Engineer: The target's only tryptophan sits at the very end of its chain, within the binding site. The protein is small ribosomal subunit protein uS8 from Caldicellulosiruptor bescii, and the binder is a 92-residue minibinder.

Target sequence: MYVIDPIADMLTRIRNANNARHEIVDIPASKMKKAIAQILLEEGFIKDYEIIDDGKNGIIRIRLKYGPNKERAITGLKRISKPGRRVYAGKDELPRVLGGLGIAIISTSKGIMTDKKARKEGVGGEVLCYVW

Starting design: GLEEVLEELKREYERVMKRMRKEFKKFKKSVIRSVKREGRRKGGISEEELEEFVEYLRAKLDIAASDMEGDINFGYMLLKYLIIKAYEKANQ

Computed backbone of the complex, before any changes:
């Protein structure tokens, strides 16, 4: 009945688990959330993720990444485009997060990708979130 | 020097963030309690329906808190970056 922004929910769960220094965080699965998790893995923000069959839509189990002194690999996350207030960027206006130290995750006609890849592919799209 | 400035900034950021989390936790608890009390007093809604709304409200409040944390954290990281760049420029 009640609807929640699924991406904001995912980012919130990751932030809370990351702040608490938990080893894993479980997130209700969806195609878009799986794509985001894959980017987080490829960009080195998480150790791994797996899909758990719960008899429904599945669960994304993310293994969070910490450095030698329990330094968080993910320093922060921010939801950018939201239901009711979408944010788009053209190929020449793609954001740079903290001078390139972070990433922006962009939903484009060619799929969900980082700002760097979107710039290389020459496409813009909806700016879903920042991660740094 | 630069190290002392950055450490002071980090200390203040952590203090602000800790206080914000504490105050929002109290706010969330108070709001949830009030909603439950009013829902049970009013009637016409089952306990199951009330709990569904409370879980929805809890999730919305958690997202709101997460948004605030993200904004404050991003501002801190940007300020830290700018201070470092200014120091590097001054020492050229």

Analyst: That tryptophan is W132, on a strand. The binder meets the site with its second helix, which runs from the target's N-terminal loop, past a helix carrying A8, T12 and R15, to W132. All the structures here, and every verdict on binding, come from computation rather than measurement.

Engineer: The binder's I63 rests on the target's A8. Does I63->D tend to improve or spoil binding?

Analyst: It is predicted to spoil it badly, and no reliable bound pose emerges. Alanine offers only a methyl group, so an aspartate probably pays to shed its water and finds no partner in return.

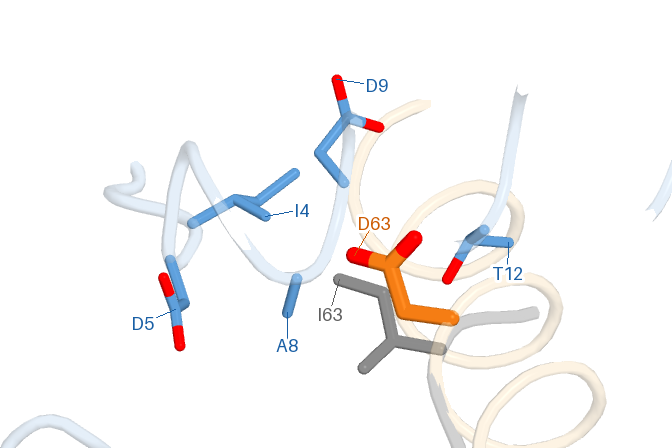
I63->D, laid onto the earlier design's pose near the target's I4, A8 and D9, with the old side chain gray, the new one orange and target residues blue. The close-ups each come from a single predicted structure, whose polar contacts are dashed; the discussion ignores those that don't recur across predictions.

Engineer: The binder's Y56 lies against the target's Y2 and I4. Could Y56->M boost binding?

Analyst: No, predicted binding falls sharply, and the binder's placement becomes uncertain. Methionine is hydrophobic too, but a flexible chain may be a poor substitute for a broad ring against this loop.

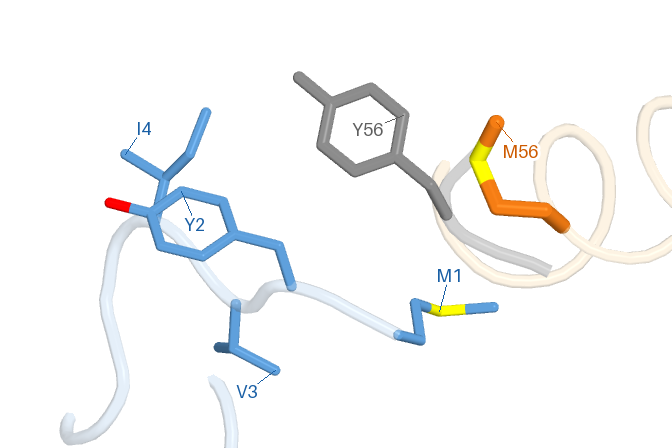
Y56->M beside the target's Y2 and I4.

Engineer: The binder's M77 touches the target's T75, L98 and W132. Is M77->I a favourable mutation?

Analyst: It is predicted to be very unfavourable, with no dependable model of the complex. Isoleucine branches close to the backbone and is shorter, so it may fail to reach across the patch.

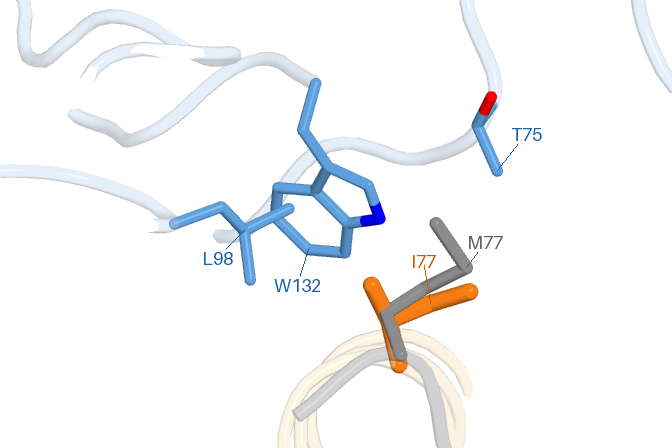
M77->I with the target's T75, L98 and W132.

Engineer: The binder's E52 leans on the target's Y2. Does E52->Y improve binding, or is it a liability?

Analyst: It's a serious liability in the prediction, leaving no trustworthy pose. Two tyrosines can stack in principle, and the original contact doesn't explain so large a loss.

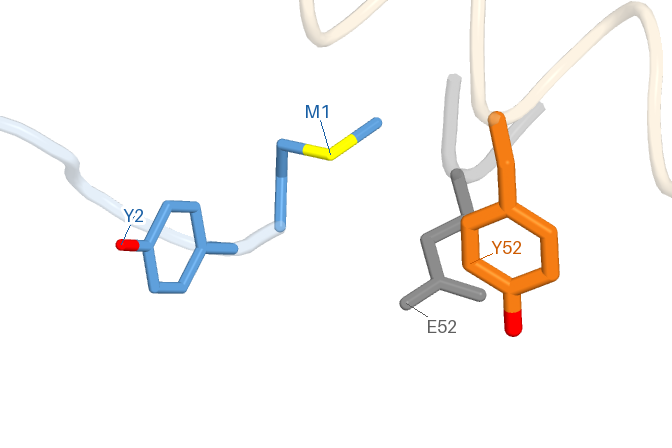
E52->Y near the target's M1 and Y2.

Engineer: The binder's E69 lies along the target's R15 and hydrogen-bonds to its N19. Does the E69->M variant bind more poorly than the best design so far?

Analyst: Yes, far more poorly by the prediction, and its position is unresolved. Methionine could still lie along an arginine, but it presumably gives up both the charge attraction and the hydrogen bond.

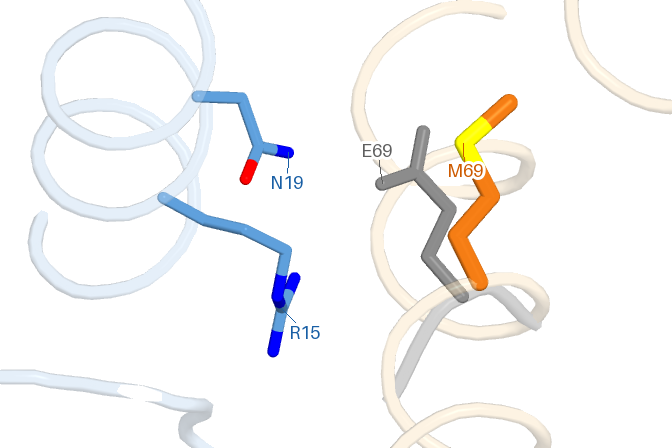
E69->M with the target's R15 and N19.

Engineer: The binder's S66 sits against the target's T12 and hydrogen-bonds to T12 and R15, with a backbone hydrogen bond to R15 as well. Which way does S66->H tend to move binding?

Analyst: Steeply down, according to the model, which finds no convincing pose. Serine makes its bonds at close range, and a histidine ring probably needs more room than the target's helix allows.

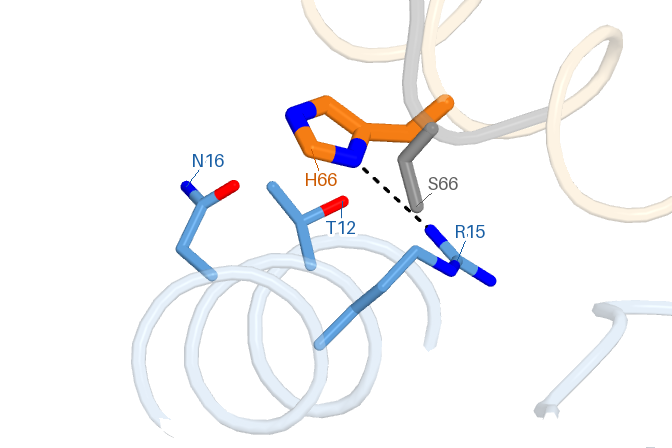
S66->H beside the target's T12, R15 and N16.

Engineer: The binder's D67 forms a salt bridge with the target's K82. Could D67->F strengthen binding?

Analyst: No, it is expected to weaken it greatly, and the complex can't be modelled with confidence. Phenylalanine cannot pair with the lysine's charge, and its bulk may add to the cost.

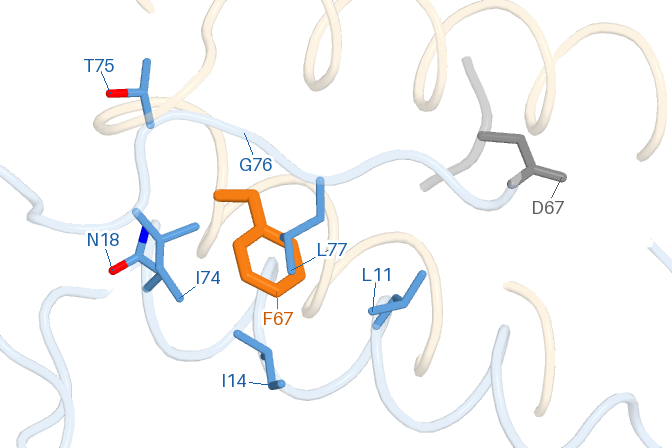
D67->F, laid onto the earlier design's pose, with the target's L11, I14 and L77.

Engineer: The binder's F53 also contacts the target's Y2. Is F53->Y favourable?

Analyst: It is predicted to be about neutral, so F53 stays. The tyrosine still meets Y2, which suggests that the ring makes the contact and the hydroxyl adds little.

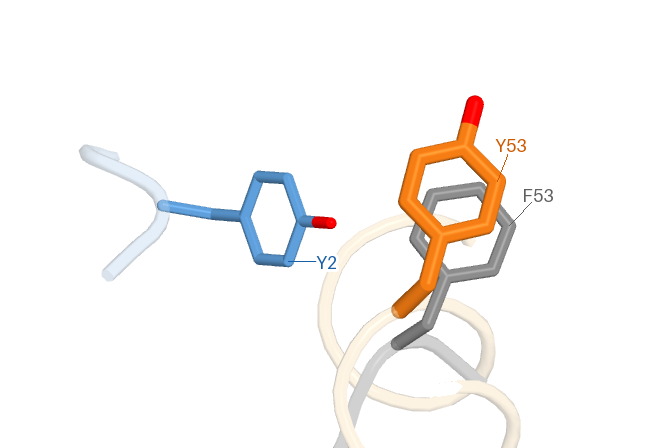
F53->Y next to the target's Y2.

Engineer: The binder's D62 only grazes the target's T12. Is D62->T an improvement or a liability?

Analyst: A major predicted liability, with no credible bound arrangement. Such a faint contact doesn't account for that. Threonine is a fairly poor helix former, and the lost charge may matter, but both ideas are guesses.

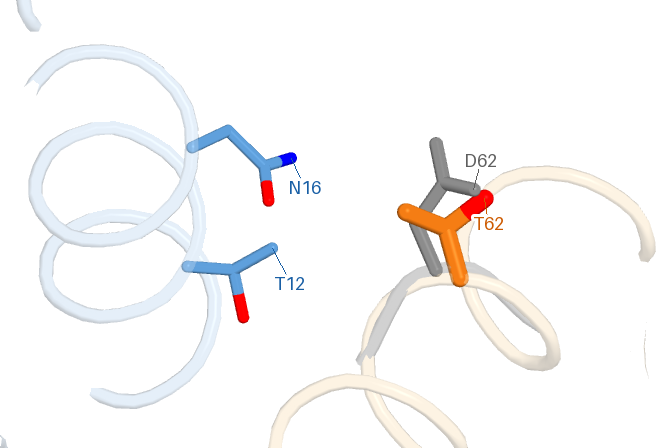
D62->T near the target's T12 and N16.

Engineer: The binder's K60 has no lasting contact with the target. Does the K60->E variant bind more poorly than the best design so far, which is still the starting one?

Analyst: No, it is predicted to bind more strongly, and it becomes the best design so far. E60 packs against the target's I4 and hydrogen-bonds to its backbone. A carboxylate can accept a bond from a backbone NH, which lysine cannot, and that probably anchors the loop.

Other contacts shift too. The binder's I63 picks up the target's V3, and its F74 picks up K78. Meanwhile its E52 and F53 leave Y2, and its Y56 leaves I4.

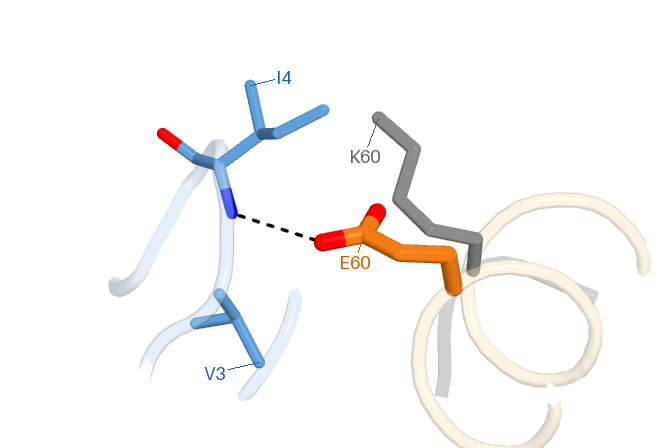
K60->E with the target's V3 and I4.

Engineer: With E60 in place, the binder's M77 still touches the target's T75, L98 and W132. Does M77->F tend to help or hurt?

Analyst: It helps in the prediction, and it is carried forward. F77 touches the same residues, so the gain likely comes from a better fit. A rigid, flat ring may cover this patch more fully than methionine, with a reach that isoleucine lacks.

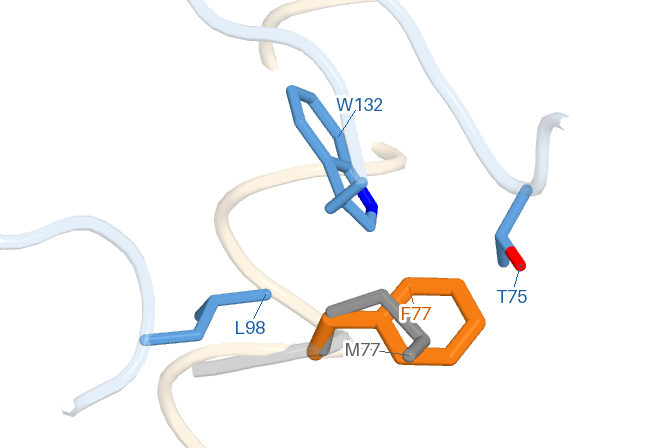
M77->F against the target's T75, L98 and W132.

Engineer: The binder's S66 retains its hydrogen bonds to the target's T12 and R15. Could S66->D boost binding?

Analyst: No, modelled binding drops a long way. D66 keeps a hydrogen bond to T12, packs against T12 and R15, and even forms a salt bridge with R15. But the backbone bond to R15 is gone, and the binder's E69 loses both R15 and N19. The aspartate seems to disrupt a network that serine supports. Together with the histidine result, that points to a need for a small side chain.

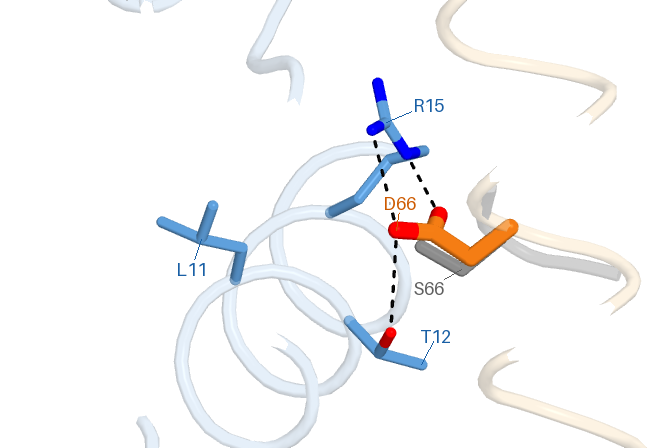
S66->D with the target's L11, T12 and R15.

Engineer: The binder's D71 makes a salt bridge with the target's K78. Would D71->L be favourable?

Analyst: No, it is predicted to be unfavourable. Leucine does lie against K78, but that nonpolar contact apparently fails to replace the charge pair. Far along the helix, the binder's Y56 also loses the target's Y2.

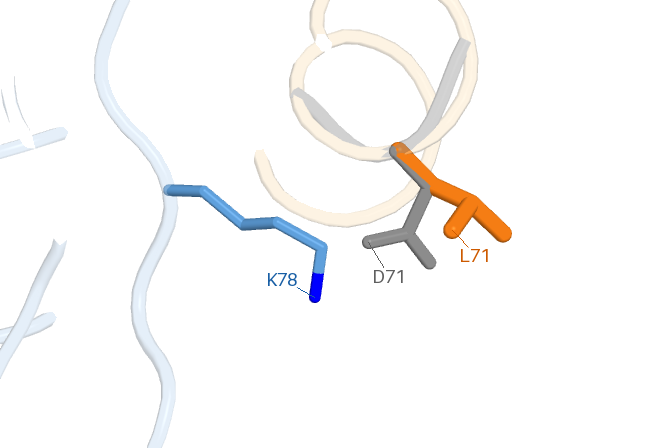
D71->L beside the target's K78.

Engineer: The binder's N73 rests on the target's W132 and hydrogen-bonds to it. Does N73->Y improve binding or impair it?

Analyst: It is predicted to impair it severely, and no well-defined pose remains. A ring beside tryptophan can be attractive, but this spot may have room only for a short side chain.

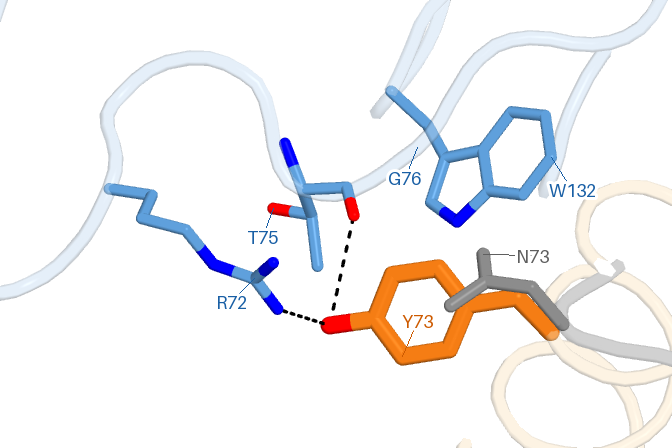
N73->Y near the target's T75, G76 and W132.

Engineer: Take that same N73, with its packing and hydrogen bond to W132. Does the N73->D variant bind more poorly than the best design so far?

Analyst: No, its predicted binding is stronger, and D73 joins E60 and F77 in the best design so far. It still packs against W132, though without the hydrogen bond. Elsewhere, the binder's E60 gains the target's V3, while its E69 loses the bond to N19. These contacts don't clearly explain the gain. Aspartate keeps asparagine's size, unlike tyrosine, and its charge may suit a site with several basic residues.

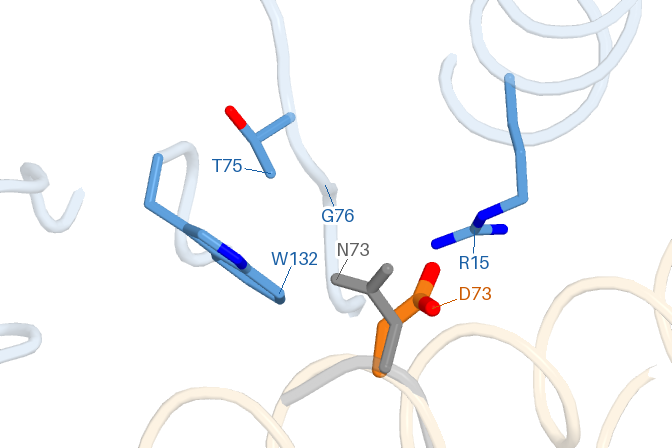
N73->D with the target's R15, T75 and W132.

Engineer: The binder's D71 is still paired with the target's K78. Does D71->E tend to improve or spoil binding?

Analyst: It seems to do neither in the prediction, so D71 stays. Glutamate keeps the salt bridge. Set beside the leucine variant, this suggests that the negative charge matters more than the exact length, perhaps because lysine is flexible enough to adjust.

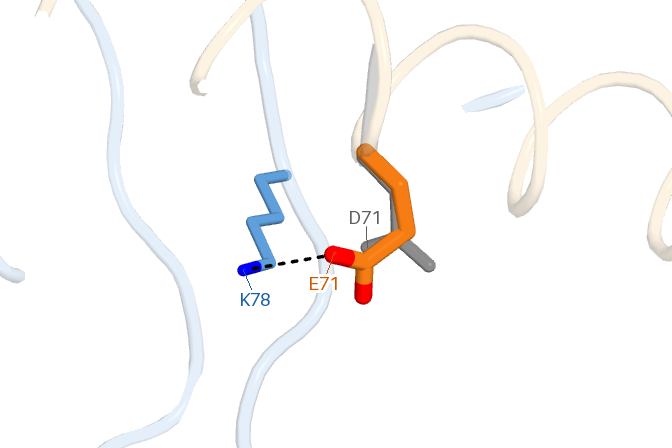
D71->E beside the target's K78.

Engineer: The binder's F74 now touches the target's K78, L98, Y130 and W132. Could F74->W boost binding?

Analyst: No, computed binding stays about level, and F74 is kept. Tryptophan holds those contacts and also reaches the target's V97, while the binder's E60 loses V3. The patch appears to accept a larger ring without rewarding it.

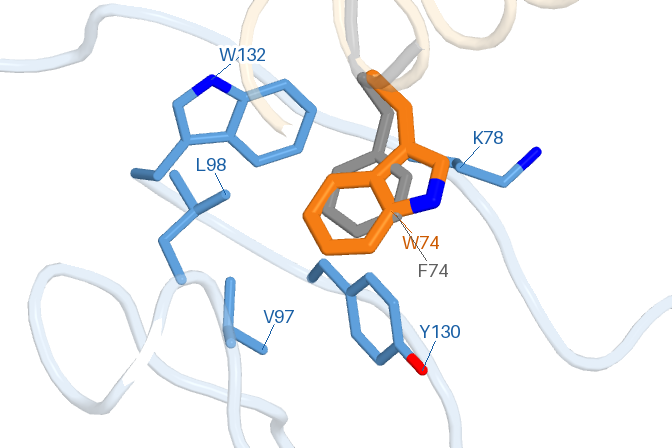
F74->W among the target's K78, V97, L98, Y130 and W132.

Engineer: Which design comes out best overall?

Analyst: The one carrying K60->E, M77->F and N73->D. It is predicted to bind far better than the starting design, and its interface is modelled with confidence.

Final design: GLEEVLEELKREYERVMKRMRKEFKKFKKSVIRSVKREGRRKGGISEEELEEFVEYLRAELDIAASDMEGDIDFGYFLLKYLIIKAYEKANQ

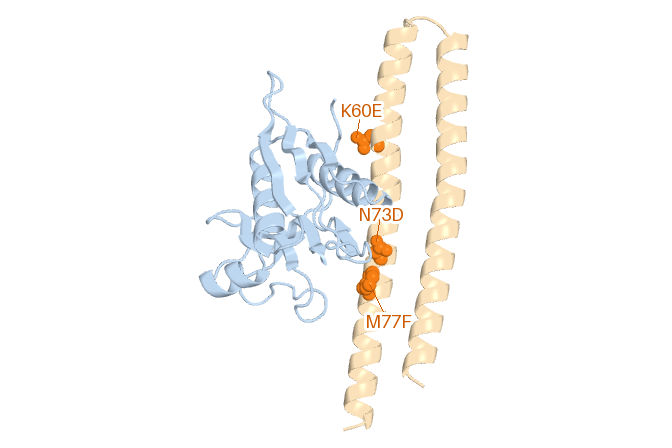
The whole final complex, with the target pale blue, the binder pale orange and the side chains that differ from the start as orange spheres.

Engineer: What does this target want from a binder?

Analyst: The predictions favour a helix with aromatic contacts at both ends of the interface and well-placed polar groups between them. At the target's N-terminal loop, they favour the binder's Y56 against Y2, E60 bonding to the backbone of I4, and a hydrophobic I63 over V3, A8 and D9.

In the middle, they favour a small hydrogen-bonding serine at binder position 66, facing the target's T12 and R15. Around it they favour acids: the binder's E69 beside R15, D67 paired with K82, and either aspartate or glutamate at 71 paired with K78.

At the target's L98 and W132, they favour rings at binder positions 74 and 77, with phenylalanine sufficient at 74 and the best of those tried at 77. A short acid at 73 sits beside W132. The binder's L78 and Y81 also cover L98, though no variant tests them.

The predictions argue against an acid at 63, anything larger than serine at 66, methionine at 56, isoleucine at 77 and tyrosine at 73, and against trading the acids at 67, 69 or 71 for hydrophobic side chains. Even lightly engaged positions call for caution, since E52->Y and D62->T both bring large predicted losses.